# Antibody Fv variants against the ribonuclease P protein component

The target is the bacterial ribonuclease P protein component: MKPRFRITRAIDFKRVRHLGKTYTHPLAVLKIAQGEAENSRAGIITGKSIGNAVVRNRAKRRLRATLSKFLPFLIKPSDLLVIAREPINNATSVDLINAVKQLLNRAELIDSEDYDAGRPAS

The starting Fv, numbered sequentially along each chain, is: VH: QVQLVQSGAEVKKPGASVKVSCKASGYTFTYYAMHWVRQAPGQGLEWMGRITAFYGKTKYAPRLQDRVTMTRDTSTSTVYMELSSLRSEDTAVYYCARQDGHRGLDYWGQGTTVTVSS VL: DVVMTQSPLSLPVTLGQPASISCKSSQSLLNSDGNSYLHWFQQRPGQSPRRLIYKGSNRDSGVPDRFSGSGSGTDFTLKISRVEAEDVGVYYCMQLSKIPNTFGQGTRLEIK

Predicted complex (target, then binder):
Amino acid sequence: MKPRFRITRAIDFKRVRHLGKTYTHPLAVLKIAQGEAENSRAGIITGKSIGNAVVRNRAKRRLRATLSKFLPFLIKPSDLLVIAREPINNATSVDLINAVKQLLNRAELIDSEDYDAGRPAS
Amino acid sequence: QVQLVQSGAEVKKPGASVKVSCKASGYTFTYYAMHWVRQAPGQGLEWMGRITAFYGKTKYAPRLQDRVTMTRDTSTSTVYMELSSLRSEDTAVYYCARQDGHRGLDYWGQGTTVTVSS
Amino acid sequence: DVVMTQSPLSLPVTLGQPASISCKSSQSLLNSDGNSYLHWFQQRPGQSPRRLIYKGSNRDSGVPDRFSGSGSGTDFTLKISRVEAEDVGVYYCMQLSKIPNTFGQGTRLEIK
Repeated sequence: MKPRFRITRAIDFKRVRHLGKTYTHPLAVLKIAQGEAENSRAGIITGKSIGNAVVRNRAKRRLRATLSKFLPFLIKPSDLLVIAREPINNATSVDLINAVKQLLNRAELIDSEDYDAGRPAS
Repeated sequence: QVQLVQSGAEVKKPGASVKVSCKASGYTFTYYAMHWVRQAPGQGLEWMGRITAFYGKTKYAPRLQDRVTMTRDTSTSTVYMELSSLRSEDTAVYYCARQDGHRGLDYWGQGTTVTVSS
Repeated sequence: DVVMTQSPLSLPVTLGQPASISCKSSQSLLNSDGNSYLHWFQQRPGQSPRRLIYKGSNRDSGVPDRFSGSGSGTDFTLKISRVEAEDVGVYYCMQLSKIPNTFGQGTRLEIK
């Protein structure tokens, strides 16, 4: 995930955590606030409940790879916070893509025509 | 308040091109996709395509995709629709309309009449 | 293409009486998220279209409560409980579930 698509400042994390709308899925929680940058950005949280550092870093890598498929193509610029849940460790790549796609669809950040297509629109 | 103001009426000959503009105001332009819909005299509405304002990504009606081009200019908050190789059946009122997430088209421009006559 | 079929195409109604407009799609509009992306528009004489109902049944802001929408999947209905003079115009259904997006033919509502 390119650095310009990452939330890096503590104030931005706090803003999205506090003010963001929340959408839940068994694999992850999505919080969304109006974007403050020229492009959409995402931050990823992997807590100790996910596992040890190796397990948490793997979950973070998988979420970054998945989000990179969607962030450039969202309908509007948004700041996202994605919080991994423990079941992510046993999810396939397809399961994770579908989870993120469901969350983004409920937030109305991808077109309704693209939801059943199986991949992000371009 | 939200406004979509379109360019003025056009009279064109068959084989020419027309470029219609739609200037948005009263909202954050990059947050909404824009659709183009046309209506021939005495006829119903026909969807032509849409463009996302932030990324400039387009989807076109397959029947028109060889002749239609949609662009936008974020610095002027303006969307453009260009239709080439005009025919008499392209005579219509052309509307721009803002996409409201998954809730359809909430604001429409006033329409631009394009007349194609030999 | 998803064909949207409205009936009736012409609807003369006595002032104060109810009106009902049917819209049927050639394919299900039900998305796997449970929504049907079917919207209703009104076009008054000489005006641009105006959104009335979104996602089958949700009334837009500023639309009088005499307008209601119902249905899912392939069959949708727009109802006006008591027609008023300002309701004269053409009513369109539109689907945003499939590319190309498509409209019904329109239903012209007139006062008898």

All structures and binding effects described here are computed predictions that would need testing by experiment.

## Step 1: VH Tyr55 to Arg

VH Tyr55, in CDR-H2, rests against target Pro72. With Arg in its place, the design is far superior by the score and becomes the incumbent, the design on which further mutations are made.

The arginine hydrogen-bonds to the backbone of target Pro72, and VH Phe54 gains contact with target Lys76. Meanwhile, VH Tyr31 loses its hydrogen bond to target Gln34, and VL Lys55 its salt bridge to target Glu108. The gain could reflect either the new contacts or the removal of an awkward ring.

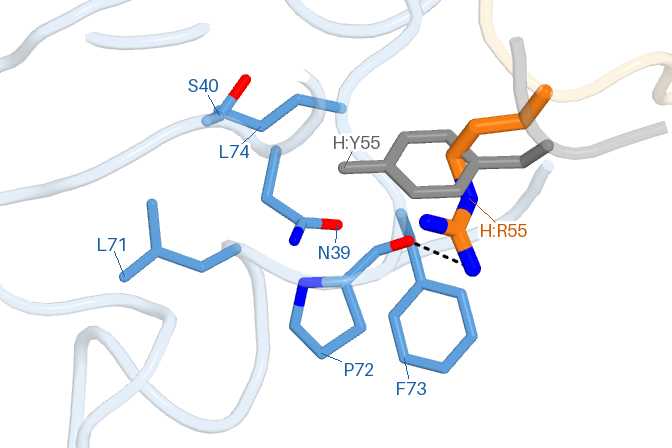
VH Tyr55 to Arg near target Pro72, Phe73 and Leu74, with the old side chain gray, the new one orange and target residues blue. These views use one predicted model apiece and draw its polar contacts as dashes; the discussion ignores those that don't recur across predictions.

## Step 2: VH Phe54 to Leu

VH Phe54, in CDR-H2, lies against target loop residues Glu38, Asn39, Ile75, Lys76 and Pro77. The Leu variant is far inferior by the score and is dropped.

No binding arrangement is reliably predicted. Leucine is hydrophobic too, so the ring's size and flat shape probably matter.

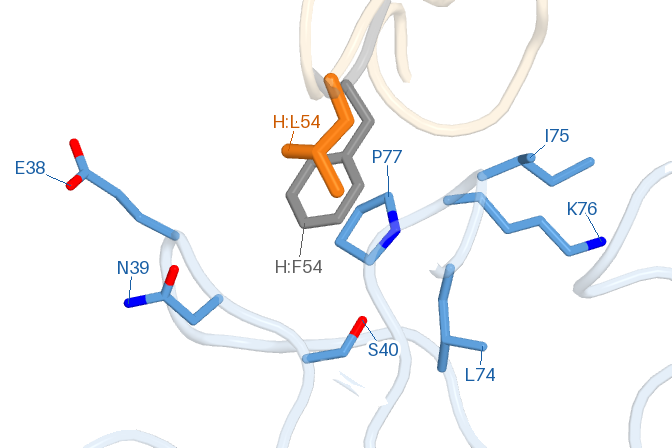
VH Phe54 to Leu, overlaid on the earlier pose near target Asn39, Ile75 and Pro77.

## Step 3: VH Phe54 to Gln

The same ring, between the target's Asn39 and Pro77 loops, changes to Gln. By the score this variant is much inferior, and Phe stays.

The modelled complex is too uncertain to interpret. A flexible polar amide plausibly cannot replace a broad aromatic surface.

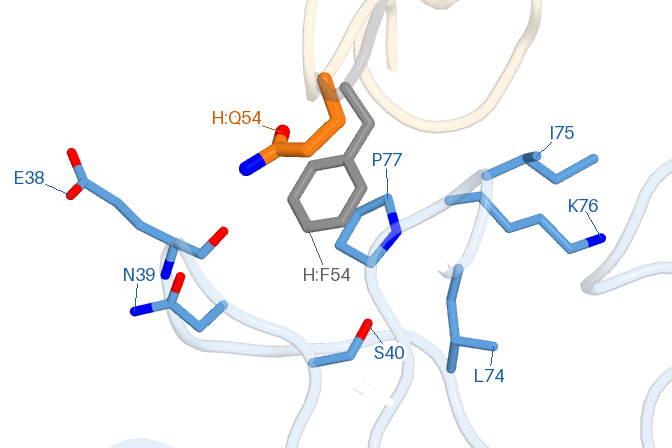
VH Phe54 to Gln, overlaid on the earlier pose near target Glu38, Lys76 and Pro77.

## Step 4: VL Asn31 to Glu

VL Asn31, in CDR-L1, hydrogen-bonds to the backbone of target Ser112. Glu here is far inferior by the score, so the incumbent stands.

The variant cannot be placed on the target with confidence. Glutamate is longer, lacks the amide's hydrogen-bond donor and would bring negative charge near target Asp116, any of which might contribute.

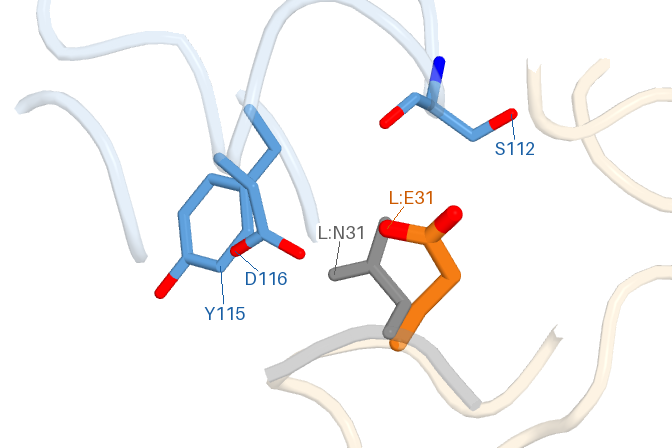
VL Asn31 to Glu, superimposed on the earlier pose beside target Ser112, Tyr115 and Asp116.

## Step 5: VH Arg55 to Val

VH Arg55, bonded to the backbone of target Pro72, changes to the small, branched Val. The two designs are about level by the score, and Arg is retained.

Valine only grazes target Pro72 and Leu74, while VH Tyr31 recovers its hydrogen bond to target Gln34. Arginine's backbone bond thus seems dispensable, and the gain in step 1 may owe more to removing tyrosine.

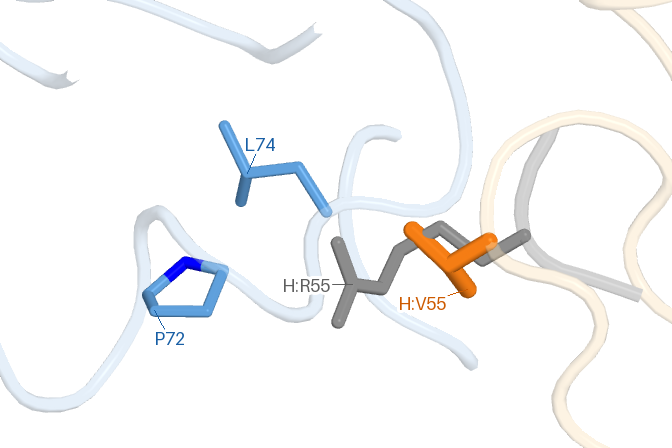
VH Arg55 to Val beside target Pro72 and Leu74.

## Step 6: VL Leu96 to Lys

VL Leu96, in CDR-L3, hydrogen-bonds through its backbone to target Ser112. The Lys variant is superior by the score and becomes the incumbent.

Lysine keeps that bond and adds salt bridges to target Asp111 and Glu113. Hydrogen bonds seen in the starting design also return, from VH Gln99 to target Asp111 and from VL Asn101 to target Glu113. The likely benefit is a positive charge facing an acidic stretch.

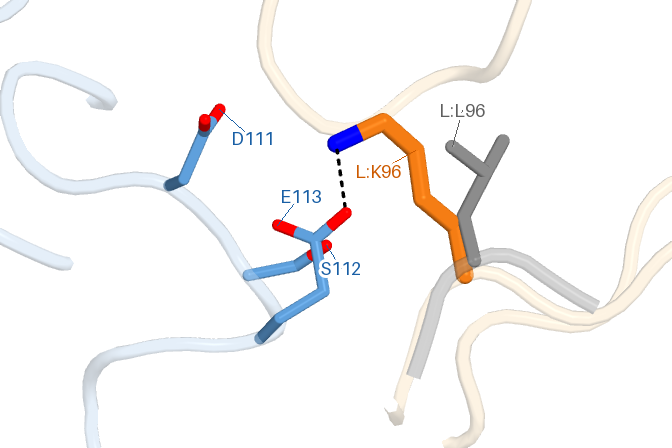
VL Leu96 to Lys with target Asp111, Ser112 and Glu113.

## Step 7: VH His102 to Ile

VH His102, in CDR-H3, contacts target Asn105, Glu108 and Ser112 and hydrogen-bonds to the backbone of target Ile110. Ile proves inferior by the score and is not kept.

Of those contacts, only the one with target Glu108 survives. VH Phe54 also loses touch with target Ile75, although VL Asn31 now meets target Asp116. The site appears to suit a ring that can both pack and hydrogen-bond.

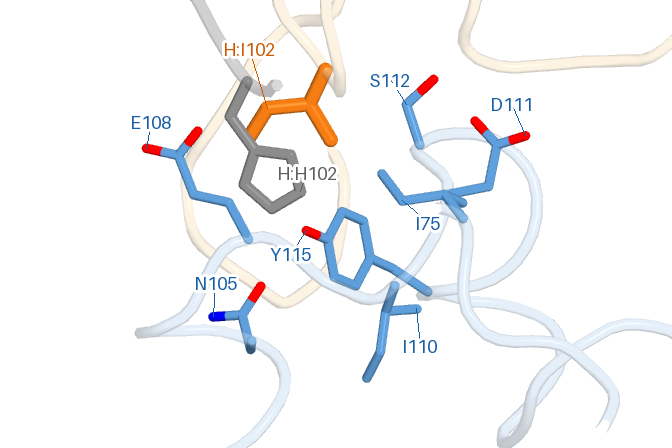
VH His102 to Ile among target Asn105, Glu108, Ile110 and Ser112.

## Step 8: VL Lys98 to Gly

VL Lys98, in CDR-L3, only brushes target Glu113. Removing its side chain with Gly leaves the score about unchanged, and the incumbent remains.

The glancing contact persists. VL Ser32 gains contact with target Tyr115, while VL Asn101 loses its bond to target Glu113. This lysine forms no salt bridge and probably contributes little.

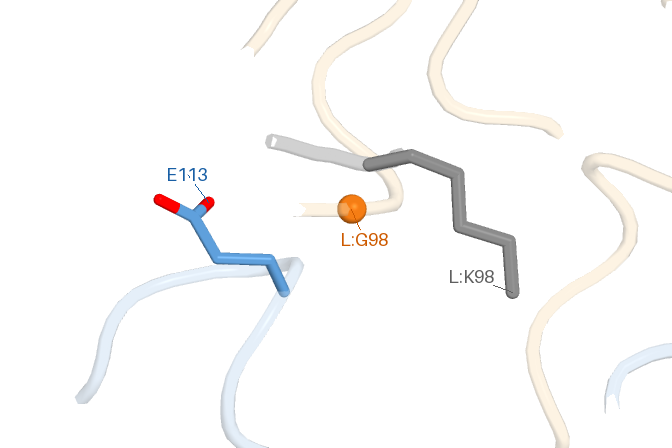
VL Lys98 to Gly beside target Glu113.

## Step 9: VH Gln99 to Asn

VH Gln99, in CDR-H3, hydrogen-bonds to target Asp111. Shortening it to Asn gives a design far inferior by the score, which is discarded.

There is no dependable pose to inspect. Since asparagine offers the same amide on a chain one methylene shorter, reach may be what matters.

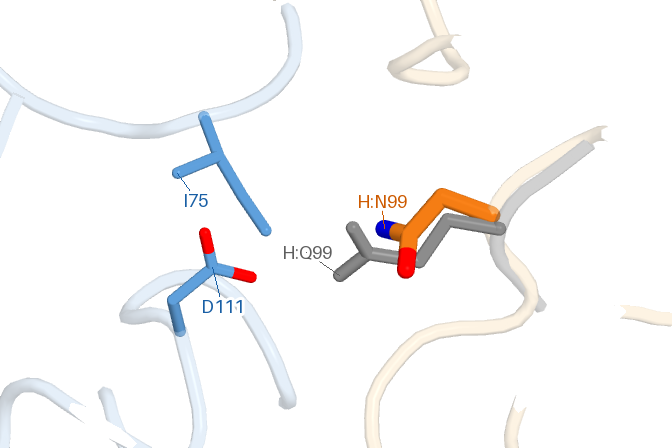
VH Gln99 to Asn, overlaid on the earlier pose near target Ile75 and Asp111.

## Step 10: VH Tyr31 to Asn

VH Tyr31, in CDR-H1, lies against target Gln34 and Pro77 and hydrogen-bonds to the backbone of target Gly35. By the score, the Asn variant is superior, and it takes over as incumbent.

Asparagine hydrogen-bonds to target Gln34 and touches target Lys76, while VH Lys57 regains contact with target Phe73. A compact polar group seems to fit beside this strand better than a bulky ring.

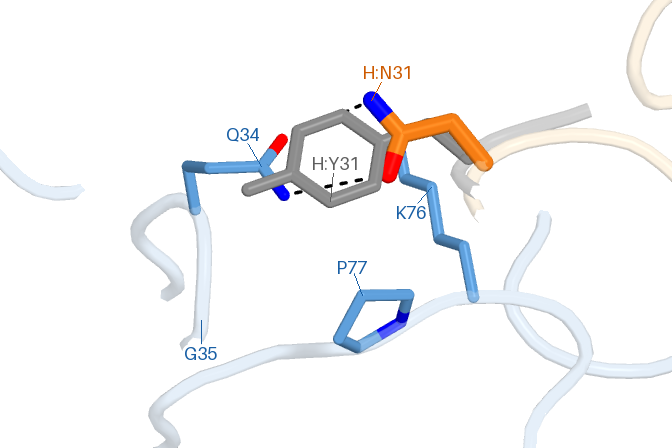
VH Tyr31 to Asn with target Gln34, Gly35, Lys76 and Pro77.

## Step 11: VH His102 to Ile

In the new incumbent, VH His102 still meets target Asn105, Glu108, Ser112 and the Ile110 backbone. The mutation to Ile is again inferior by the score, so His stays.

Isoleucine contacts only target Glu108. VH Phe54 parts from target Ile75, and VH Lys57 from target Phe73. A similar loss in both backgrounds strengthens the inference that histidine's contacts matter.

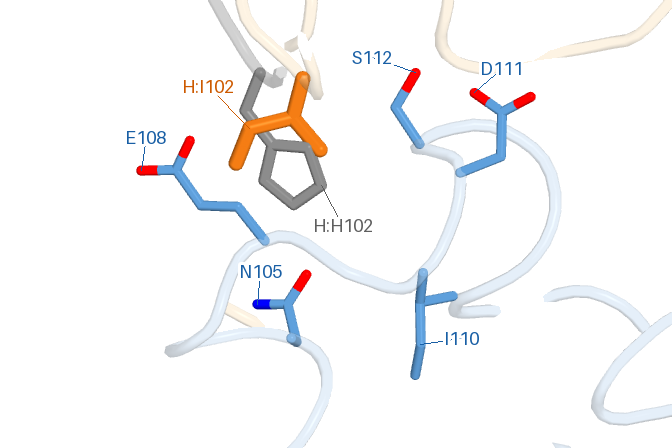
VH His102 to Ile near target Asn105, Glu108, Ile110 and Ser112.

## Step 12: VH Arg50 to Glu

VH Arg50, in CDR-H2, forms a salt bridge with target Asp111 and a hydrogen bond to the backbone of target Ser122. Reversing its charge with Glu is far inferior by the score, and Arg is kept.

The Fv adopts a different modelled pose, with the glutamate paired to target Arg119. Repulsion from target Asp111 probably disfavors the original arrangement.

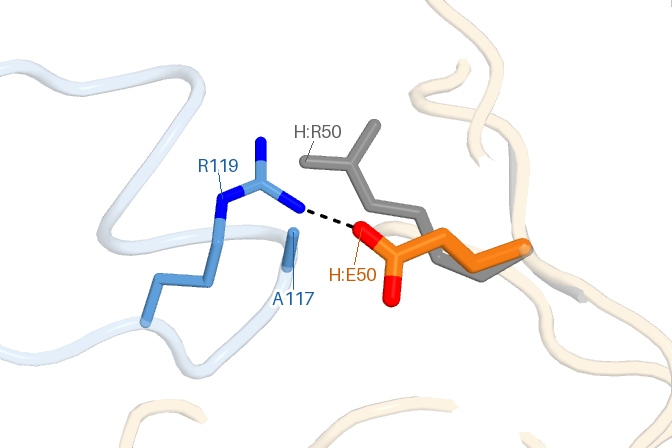
VH Arg50 to Glu near target Ala117 and Arg119, with the old binder overlaid on the new pose.

## Step 13: VH Phe54 to Tyr

VH Phe54 now contacts target Ala37 through Ser40 and Ile75 through Pro77. Tyr, which adds a hydroxyl, is roughly equal by the score and does not displace the incumbent.

The ring keeps much of its packing and hydrogen-bonds to target Ser40 and the backbones of target Glu38 and Ser40. However, VL Lys96 loses its salt bridge to target Asp111. The aromatic ring seems to be the essential feature, with the added bonds bringing no net advantage.

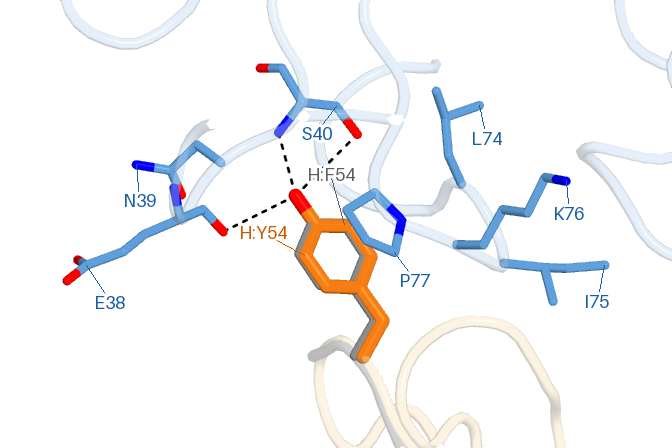
VH Phe54 to Tyr among target Glu38, Asn39, Ser40 and Pro77.

## Step 14: VH Ala33 to Asn

VH Ala33, in CDR-H1, makes only marginal contact with target Ile75. The larger, polar Asn is inferior by the score and is set aside.

It hydrogen-bonds to target Asp111, but VH Lys59 loses its salt bridges to target Asp111 and Glu113. The new bond apparently comes at the expense of more valuable ones.

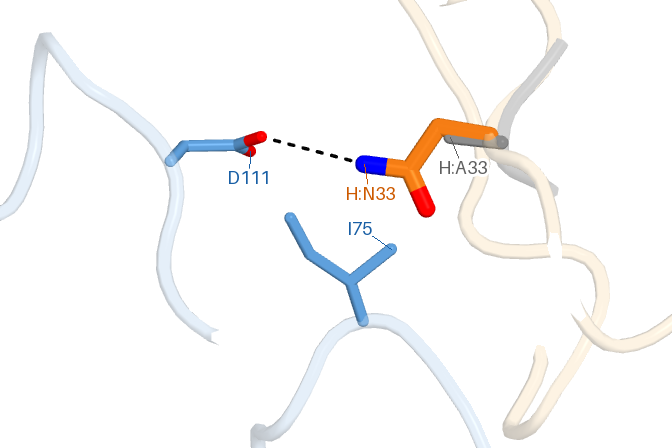
VH Ala33 to Asn beside target Ile75 and Asp111.

## Step 15: VH Asn31 to Asp

VH Asn31 hydrogen-bonds to target Gln34 and touches target Lys76. Its acidic counterpart Asp is comparable by the score, so Asn remains.

Both contacts persist. The backbone of VH His102 gains a hydrogen bond to target Glu108, while VH Phe54 and VH Arg55 lose packing against target Ile75 and Pro72, respectively. Size and polarity seem to matter more here than charge.

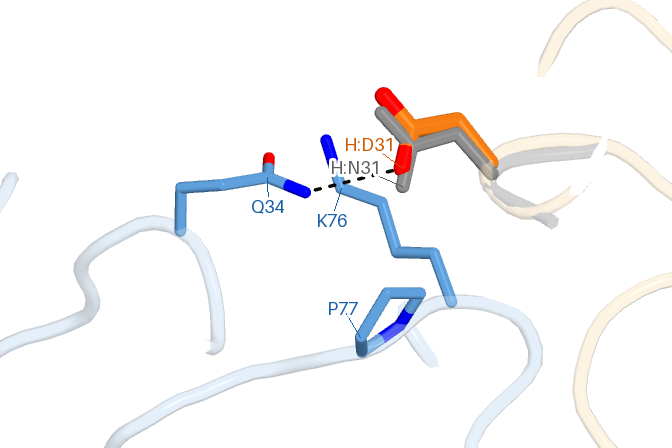
VH Asn31 to Asp with target Gln34, Lys76 and Pro77.

## Step 16: VH Phe54 to Arg

VH Phe54, seated against target Ala37 through Ser40 and Ile75 through Pro77, changes to Arg. The result is far inferior by the score, and the incumbent holds.

Arginine contacts only target Pro77. A flexible cation probably fills this space poorly, and nearby target Lys76 may repel it.

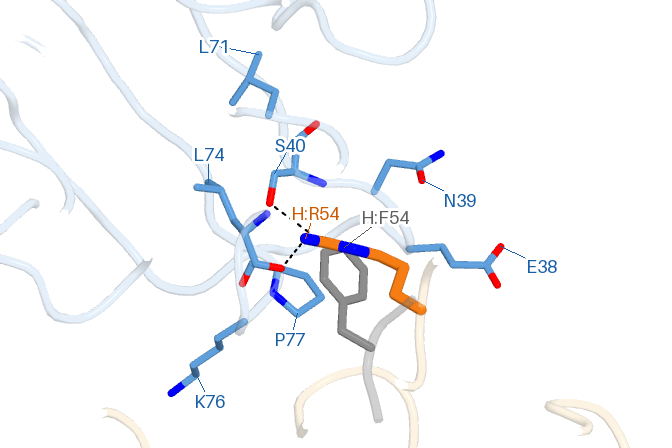
VH Phe54 to Arg near target Asn39, Lys76 and Pro77.

## The design with VH Tyr31 to Asn, VH Tyr55 to Arg and VL Leu96 to Lys

The best design overall carries these three mutations and is far superior to the start by the score, with a confidently predicted interface.

Its sequence is: VH: QVQLVQSGAEVKKPGASVKVSCKASGYTFTNYAMHWVRQAPGQGLEWMGRITAFRGKTKYAPRLQDRVTMTRDTSTSTVYMELSSLRSEDTAVYYCARQDGHRGLDYWGQGTTVTVSS VL: DVVMTQSPLSLPVTLGQPASISCKSSQSLLNSDGNSYLHWFQQRPGQSPRRLIYKGSNRDSGVPDRFSGSGSGTDFTLKISRVEAEDVGVYYCMQKSKIPNTFGQGTRLEIK

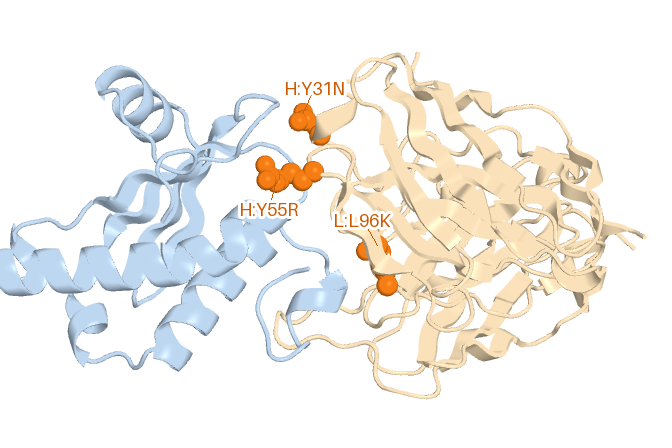
The final complex, with the target pale blue, the binder pale orange and side chains that differ from the start as orange spheres.

## What this target wants from a binder

The predictions favor positive side chains facing the target's acidic stretch. VH Arg50, VH Lys59 and VL Lys96 all pair with target Asp111, the lysines also reach target Glu113, and VH Arg103 pairs with target Glu108. Around them, the favored hydrogen-bonding residues are VH Gln99, VH His102 and VL Asn31.

Between the target's Asn39 and Pro77 loops, the predictions favor an aromatic ring, Phe or Tyr, at VH position 54. Nearby, VH position 31 suits a small polar residue, Asn or Asp, and VH position 55 does better with Arg or Val than with Tyr.

Predicted binding suffers with Glu at VH position 50 or VL position 31, and with Leu, Gln or Arg at VH position 54. The predictions also argue against shortening VH Gln99, exchanging VH His102 for Ile, or enlarging VH Ala33 to Asn.